# Side-chain swaps in a nanobody against a DUF4406 domain-containing protein

The nanobody covered a surface of the DUF4406 domain-containing protein made up of its C-terminal strand, a neighboring hydrophobic patch and an acidic spot on a helix. All structures and binding effects described here were computed, not measured.

Target sequence: MSKTIFISQPMGGLSDEQVLQERTAAISKAKALLGEDVAPLETFFDDFGPAAKPLDYLARSIEFLAKADVAIFAPGWKNARGCRIEHQCAEDYGIPVMEV

Starting nanobody: QVQLQESGGGLVQPGGSLRLSCAASGFTIRTAIMSWVRQAPGEGREWVSGILVNFDVADYADSVKGRFTIARDNVKNTLYLLMDSLKSDDTAVYYCAKSTTFTYGLRNVKYDSWGQGTQVTVSS

In silico complex, binder last:
């Protein structure tokens, strides 16, 4: 069974294409250390309605974080509120954290 | 409460071998980064080896590559350092350490907890 990785990345002020590019880079760095047989958790959520709030997205992200074998934190994560919360959750609940 | 207890140190002649053990309690090593770090008299701490246990990915300091092997037993919740071809320069107190966070590899980790250390002395 493939090991799963969770990607935490800043999204504020970025286009969808920029987000995807940074995600792809983080996955490449993770594979270089951890091996090619890792499976990124699908965390681009497109099923929220127009009334959804940032906390709704964070709650869903944390559900996915709970499934991860390692959590990967992309450059700039310290400046993103959601990433900082995910980072603390990973450390406090014993999910290995890789900062790239 | 996290505890790490090293054992297996001792006095050995150059060229000899030792196996260090680190018994862990209060957490499972399977989901941690585990490291061996040593400190020679009058010197700072030197990273020796680390392993991201659930991925079985290990790395070593250049000074010990090919001579030392990091290993673990998840059932016993125990980390090992198998040391071969020991040299006088390997004389140090060896510490086991637990980490959750690393950057760019297993050398640059945030150490959460440390053991008390076990003395390894290599002398003729």
């Amino acid at each position: 069974m493939s090991k799963t990785i969770f990607i935490s990345q800043p999204m504020g002020g970025l286009s969808d294409e920029q987000v995807l590019q940074e995600r792809t880079a983080a996955i490449s760095k993770a594979k270089a250390l951890l091996g090619e047989d890792v499976a990124p958790l699908e965390t681009f959520f497109d099923d929220f309605g127009p009334a959804a709030k940032p906390l709704d997205y964070l709650a869903r992200s944390i559900e996915f974080l709970a499934k991860a074998d390692v959590a990967i934190f992309a450059p700039g994560w310290k400046n993103a509120r959601g990433c900082r919360i995910e980072h603390q959750c990973a450390e406090d609940y014993g999910i290995p954290v890789m900062e790239v | 409460q996290v505890q790490l207890q090293e054992s297996g140190g001792g006095l050995v002649q150059p060229g000899g071998s030792l196996r260090l053990s680190c018994a862990a309690s209060g957490f499972t090593i399977r989901t941690a980064i585990m490291s061996w770090v040593r400190q020679a008299p009058g010197e700072g701490r030197e990273w020796v080896s680390g392993i991201l246990v659930n991925f079985d990915v290990a790395d070593y300091a250049d000074s010990v590559k090919g001579r030392f092997t990091i290993a673990r037993d998840n059932v016993k919740n125990t980390l090992y350092l198998l040391m071969d071809s020991l040299k006088s320069d390997d004389t140090a107190v060896y510490y086991c350490a637990k980490s959750t966070t690393f950057t760019y590899g297993l050398r640059n980790v945030k150490y959460d907890s440390w053991g008390q250390g076990t003395q390894v002395t290599v002398s003729s």

Numbering is sequential along each chain rather than by an antibody scheme, and residues belong to the binder unless identified as the target's. Initially, CDR2 set L52 against target P96 and F55 against target K3, L34, D69 and V70. In CDR3, T100 and F102 formed backbone hydrogen bonds with the target strand, while T101 and K110 engaged target E91.

Design 1. F55Y with G105K was strongly disfavored by the calculation. F55 had occupied the hydrophobic patch and G105 had only grazed target L33. The variant could not be placed reliably, so neither the added hydroxyl nor the new charge could be singled out.

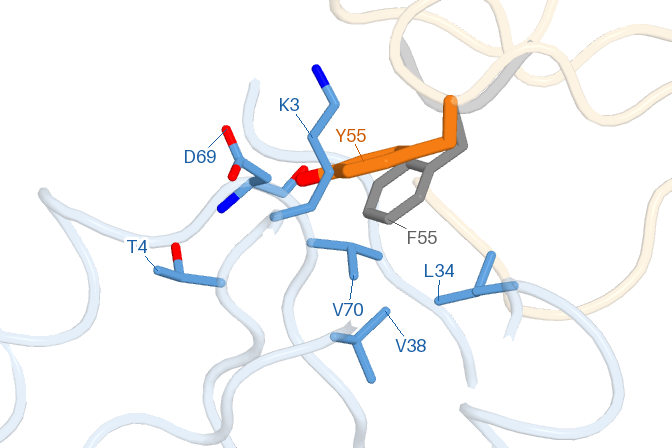
F55Y overlaid on the starting pose near target K3, L34, D69 and V70, with the old side chain gray, the new one orange and target residues blue. These views use one predicted model apiece and draw its polar contacts as dashes; the text follows the consensus of the predictions, so the two can differ.

Design 2. T100F with T103Y gave a poorer predicted binder. F100 kept the backbone bond to target V97 but lay against target G94 instead of E91, while Y103 made fuller contact with target E99. An aromatic ring at position 100 may have suited the acidic surroundings poorly.

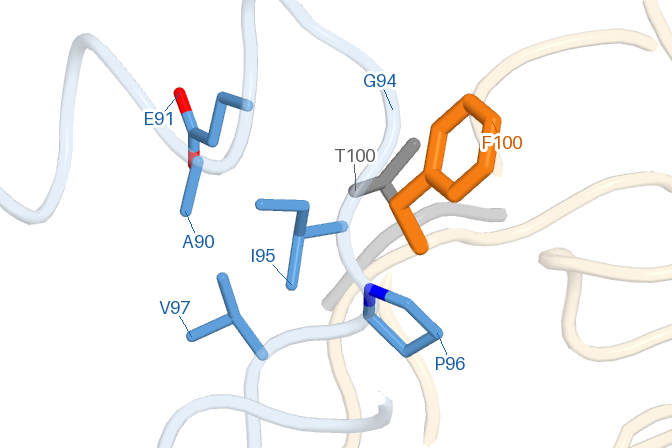
T100F beside target E91, G94 and V97.

Design 3. F55R with T100W was predicted to be severely damaging. No dependable complex emerged. Plausibly, the charge was unwelcome beside target L34 and V70, or the indole was too bulky where threonine had met target E91.

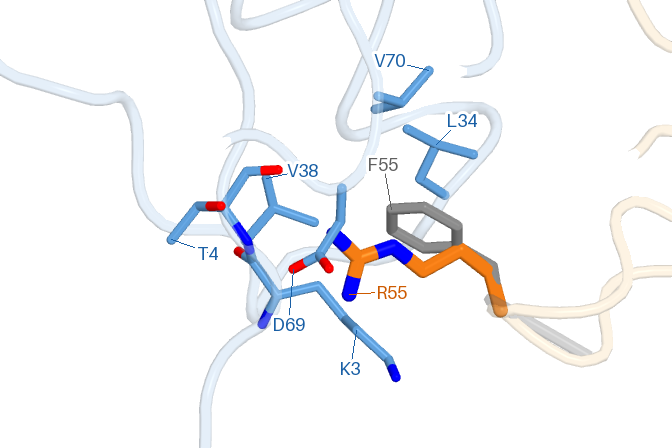
F55R overlaid on the starting pose near target K3, L34 and V70.

Design 4. F102K with Y104W was expected to reduce affinity sharply. F102 had contacted target L33, V97 and M98, and Y104 target V100. Lysine seemed a poor match for such nonpolar neighbors, but the variant's position was too uncertain to confirm this.

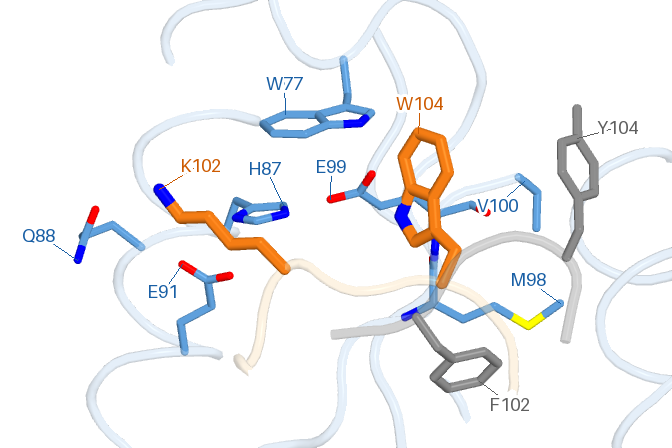
F102K and Y104W overlaid on the starting pose near target M98, E99 and V100.

Design 5. V57F with Y104L improved predicted binding and became the current lead. V57 had scarcely reached target L33 and L34, whereas F57 packed against both and against target M98. L104 retained contact with target V100, added target L33 and formed a backbone bond with target E99. Nearby, I33 replaced L52 on target P96, and L52 moved to target V70. Fuller hydrophobic coverage and longer strand pairing may both have contributed.

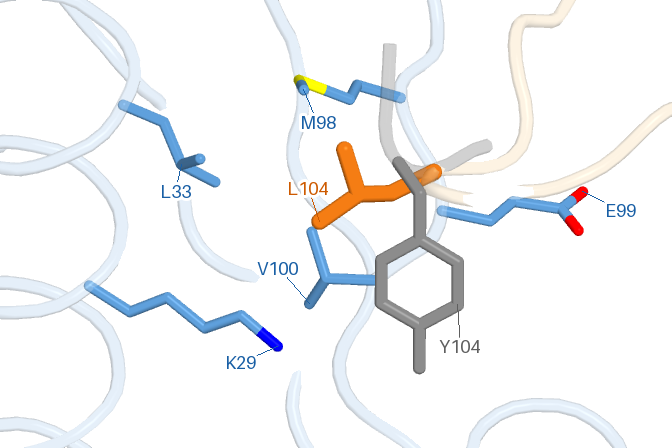
Y104L beside target L33, E99 and V100.

Design 6. T101D with K110S greatly reduced predicted binding. T101 had hydrogen-bonded to target E91, and K110 had formed a salt bridge with it. No reliable pose remained, possibly because the swaps removed a positive charge and brought a negative one near target E91 and E99.

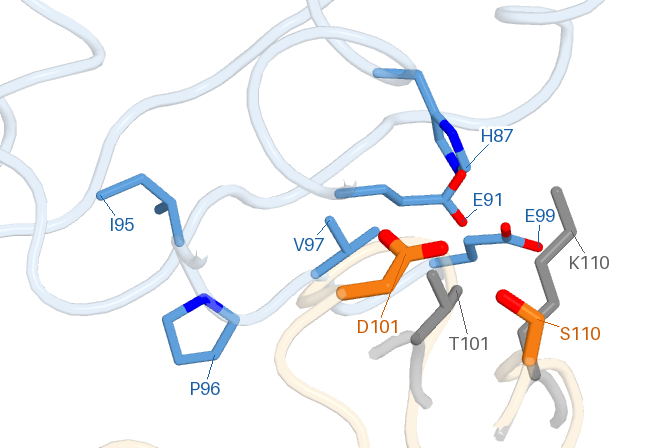
T101D and K110S overlaid on the lead's pose near target E91 and E99.

Design 7. F55Y with F102N was a much poorer predicted binder. In the lead, F55 also reached target I5 and V38, and F102 rested on target M98. Both swaps added polarity at nonpolar contacts, a possible cause that could not be checked without a trustworthy pose.

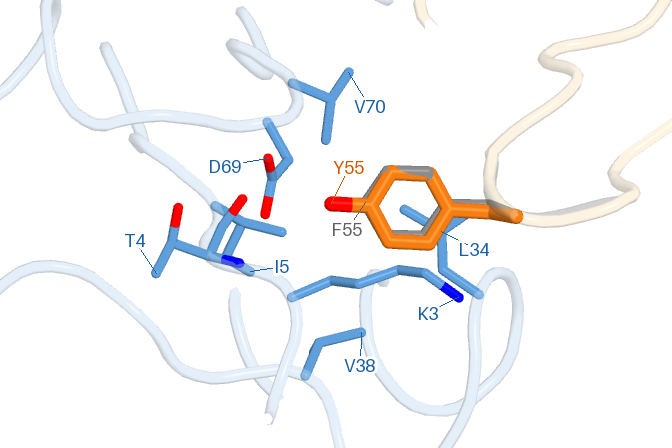
F55Y overlaid on the lead's pose near target I5, L34, V38 and V70.

Design 8. I33L with F102A was predicted to be tolerated, with little change, and was not carried forward. The binder's L33 only brushed target P96, which L52 picked up. A102 lost target M98 but kept both backbone bonds to target V97 and E99, suggesting that the backbone mattered more here than the ring.

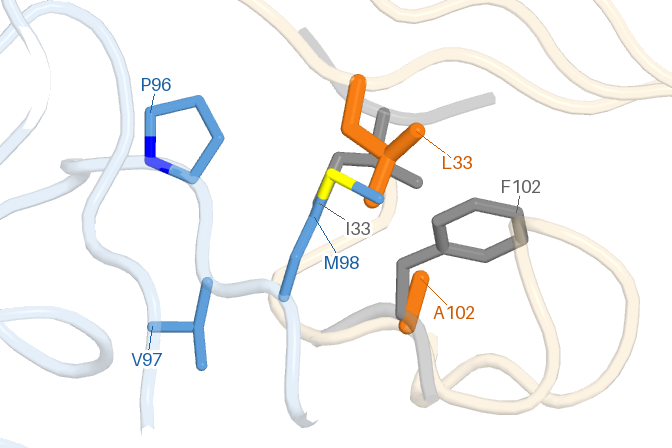
F102A and I33L beside target P96, V97 and M98.

Design 9. For L52T with F102Y, predicted binding fell steeply. Threonine shortened a side chain that had touched target V70, and tyrosine added a hydroxyl to the ring beside target M98. The model gave no credible arrangement from which to explain the loss.

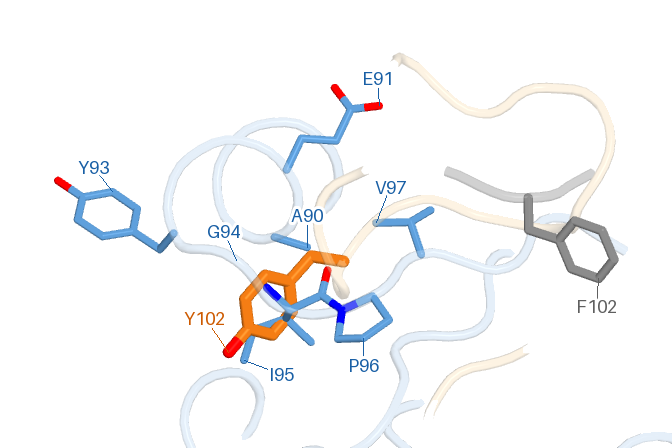
F102Y overlaid on the lead's pose near target E91, P96 and V97.

Design 10. F102Y with L104N was heavily disfavored by the calculation. Asparagine put a polar amide where leucine had met target L33 and V100. Hydrophobic contact may have been lost, although the new interface could not be resolved.

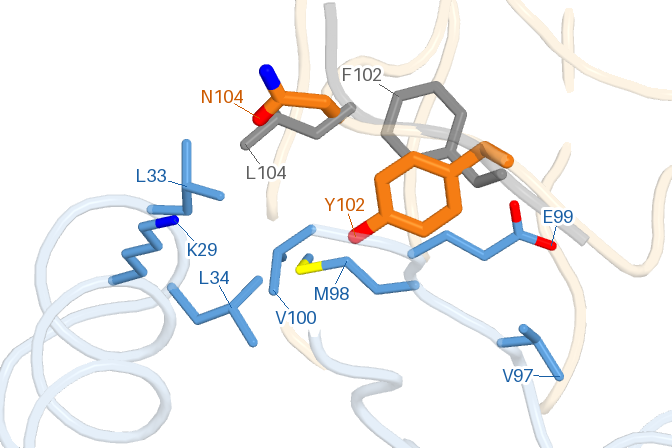
F102Y and L104N near target L33, M98 and V100.

Design 11. F57L with F102Y was expected to reduce affinity. L57 barely reached target L33, L34 and M98, and Y102 kept its backbone bonds but lost target M98. Thinner packing over this patch was a likely cause.

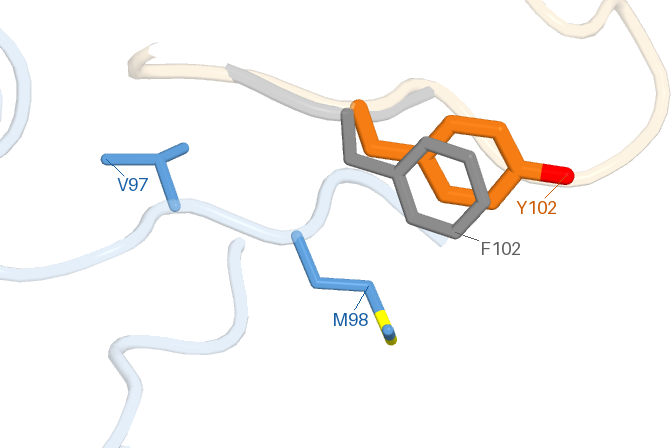
F102Y beside target V97 and M98.

Design 12. F57I with K110H was predicted to be damaging. Of the ring's partners, I57 retained only target L34, and H110 did not replace the salt bridge to target E91. As with leucine, an aliphatic side chain at position 57 appeared too small to span the patch.

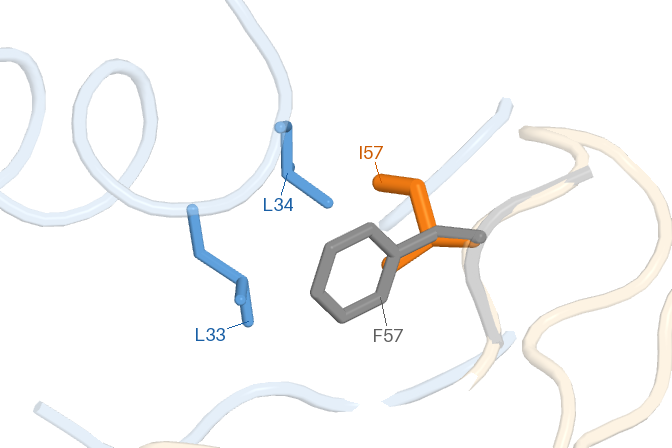
F57I beside target L33 and L34, with the earlier binder overlaid on the new pose.

Design 13. T100R with L106G was favored by the calculation, and both swaps entered the current lead. R100 gave up the backbone bond to target V97 but packed against target E91 and formed a salt bridge with it, while T101 lost its hydrogen bond there. Charge pairing offered a reasonable explanation. Position 106 had no stable contact before or after, although glycine could have acted through loop shape.

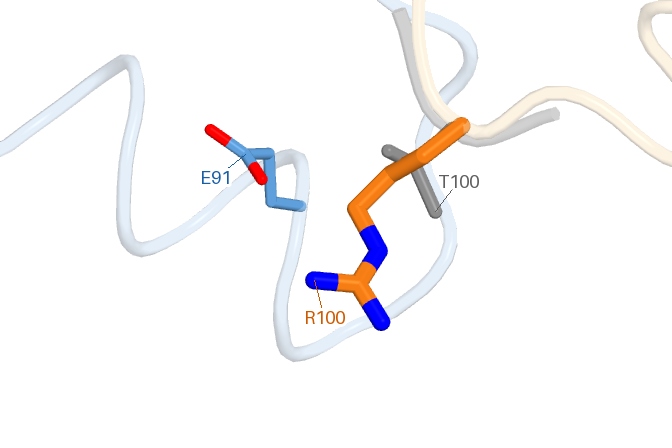
T100R beside target E91.

Design 14. F55M with T103L produced a far poorer predicted binder. M55 held target K3, L34 and V70 but lost target I5, V38 and D69, suggesting that a flexible chain filled the site less well than a ring. L103 still touched target E99. The L104 backbone bond and K110 salt bridge also disappeared.

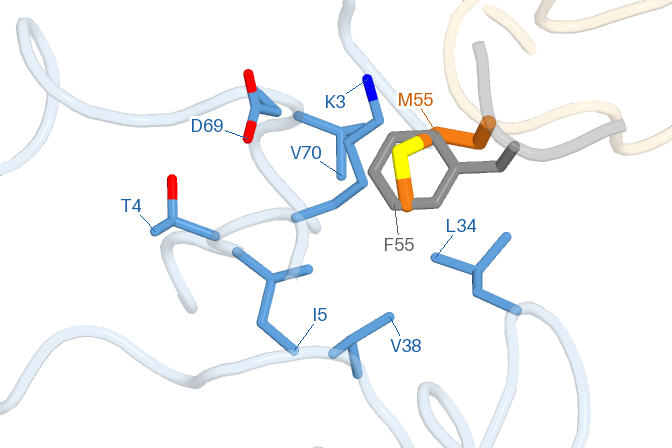
F55M among target K3, I5, L34, V38 and V70.

Design 15. F55Y with T103R was expected to reduce affinity greatly. Arginine might have complemented target E99, which T103 had touched, but no convincing pose was found. Tyrosine at position 55 had now fared badly with three different partners, implicating its hydroxyl without isolating it.

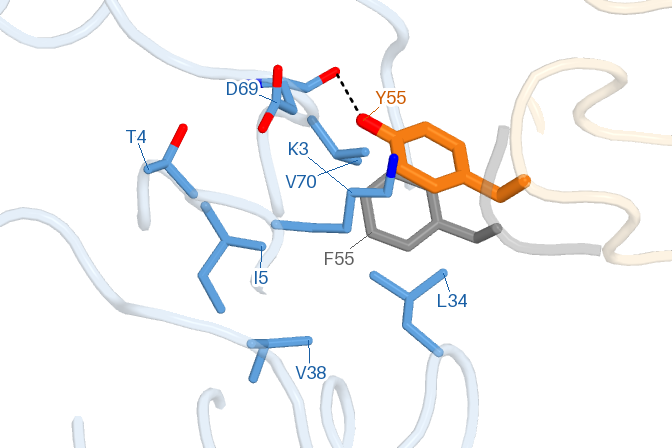
F55Y among target I5, L34, V38 and V70.

Design 16. I33W with N54K was predicted to be highly damaging. W33 left target P96 for target M98 and a hydrogen bond to the backbone of target V97. K54 exchanged contact with target K3 for a salt bridge to target D69. Meanwhile, L52 left target V70 and L104 lost its backbone bond, but these shifts did not clearly explain so large a decline.

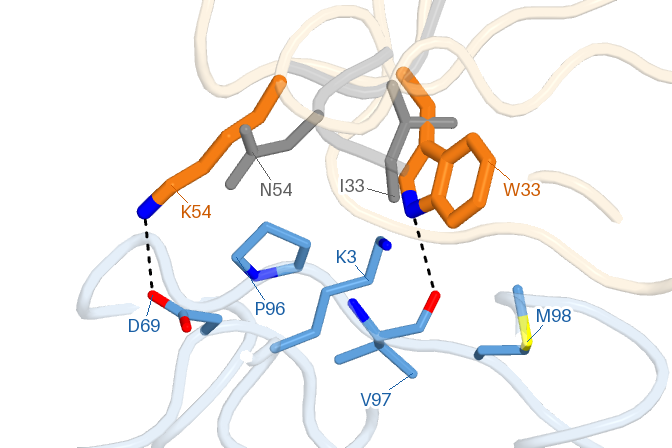
I33W and N54K near target K3, D69, V97 and M98.

Design 17. With F55V and T101Y, predicted binding was much reduced. V55 retained only target K3 and V70, while Y101 added target H87 and E99, and the K110 salt bridge was lost. The added packing apparently could not offset an underfilled hydrophobic site.

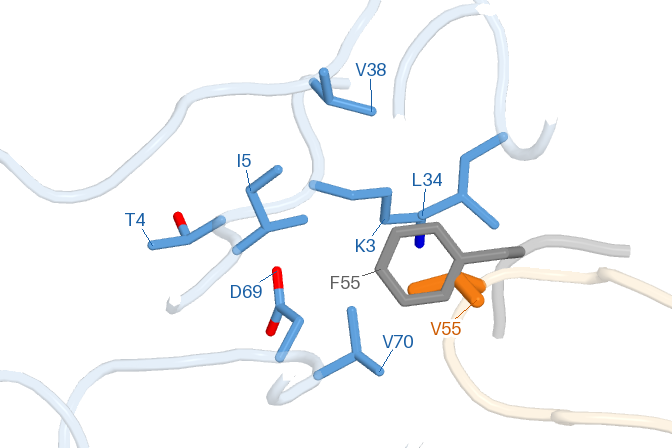
F55V among target K3, I5, L34, V38 and V70.

Design 18. A58T with T103V was predicted to be advantageous and became the current lead. Position 58 still made no lasting contact, and V103 lay against target E99 as threonine had. Elsewhere, R100 gained a salt bridge to target D92 and recovered its backbone bond to target V97, and T101 again hydrogen-bonded to target E91. The benefit may therefore have been indirect. It came despite the loss of the K110 salt bridge, the L104 backbone bond and F102 packing on target M98.

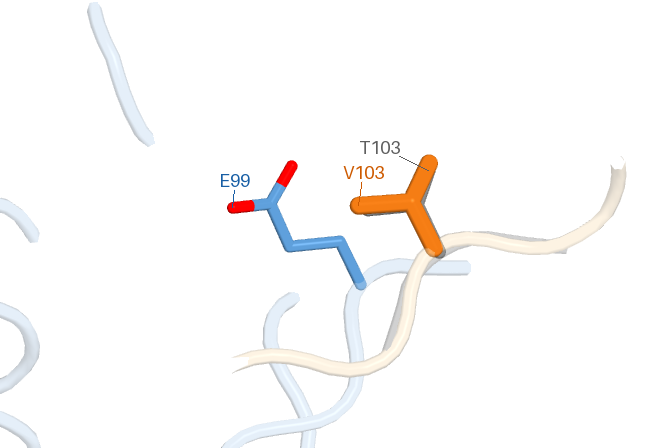
T103V beside target E99.

Design 18 was the best overall and a far better predicted binder than the start, with a confidently modelled interface. It carried V57F, A58T, T100R, T103V, Y104L and L106G.

Final nanobody: QVQLQESGGGLVQPGGSLRLSCAASGFTIRTAIMSWVRQAPGEGREWVSGILVNFDFTDYADSVKGRFTIARDNVKNTLYLLMDSLKSDDTAVYYCAKSRTFVLGGRNVKYDSWGQGTQVTVSS

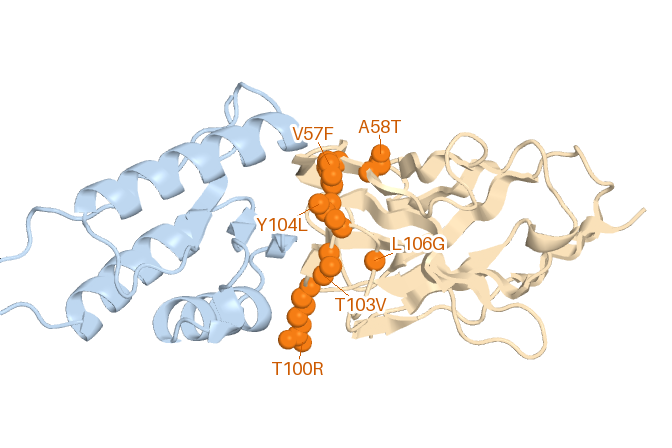
The final complex, with the target pale blue, the binder pale orange and side chains that differ from the start as orange spheres.

The predictions favored two phenylalanines in CDR2: F55 in the site lined by target I5, L34, V38 and V70, and F57 across target L33, L34 and M98. I33, L52 and N54 supported them. In CDR3, they favored backbone pairing of positions 100 and 102 with target V97 and E99, with arginine at 100 and a neutral hydrogen-bonding threonine at 101 facing the acidic helix.

Designs were disfavored when they replaced F55, shrank F57, put an acid at 101, placed large aromatics at 100 or introduced polar groups at 102, where alanine was tolerated. Because swaps always came in pairs, these preferences for single positions remained inferences.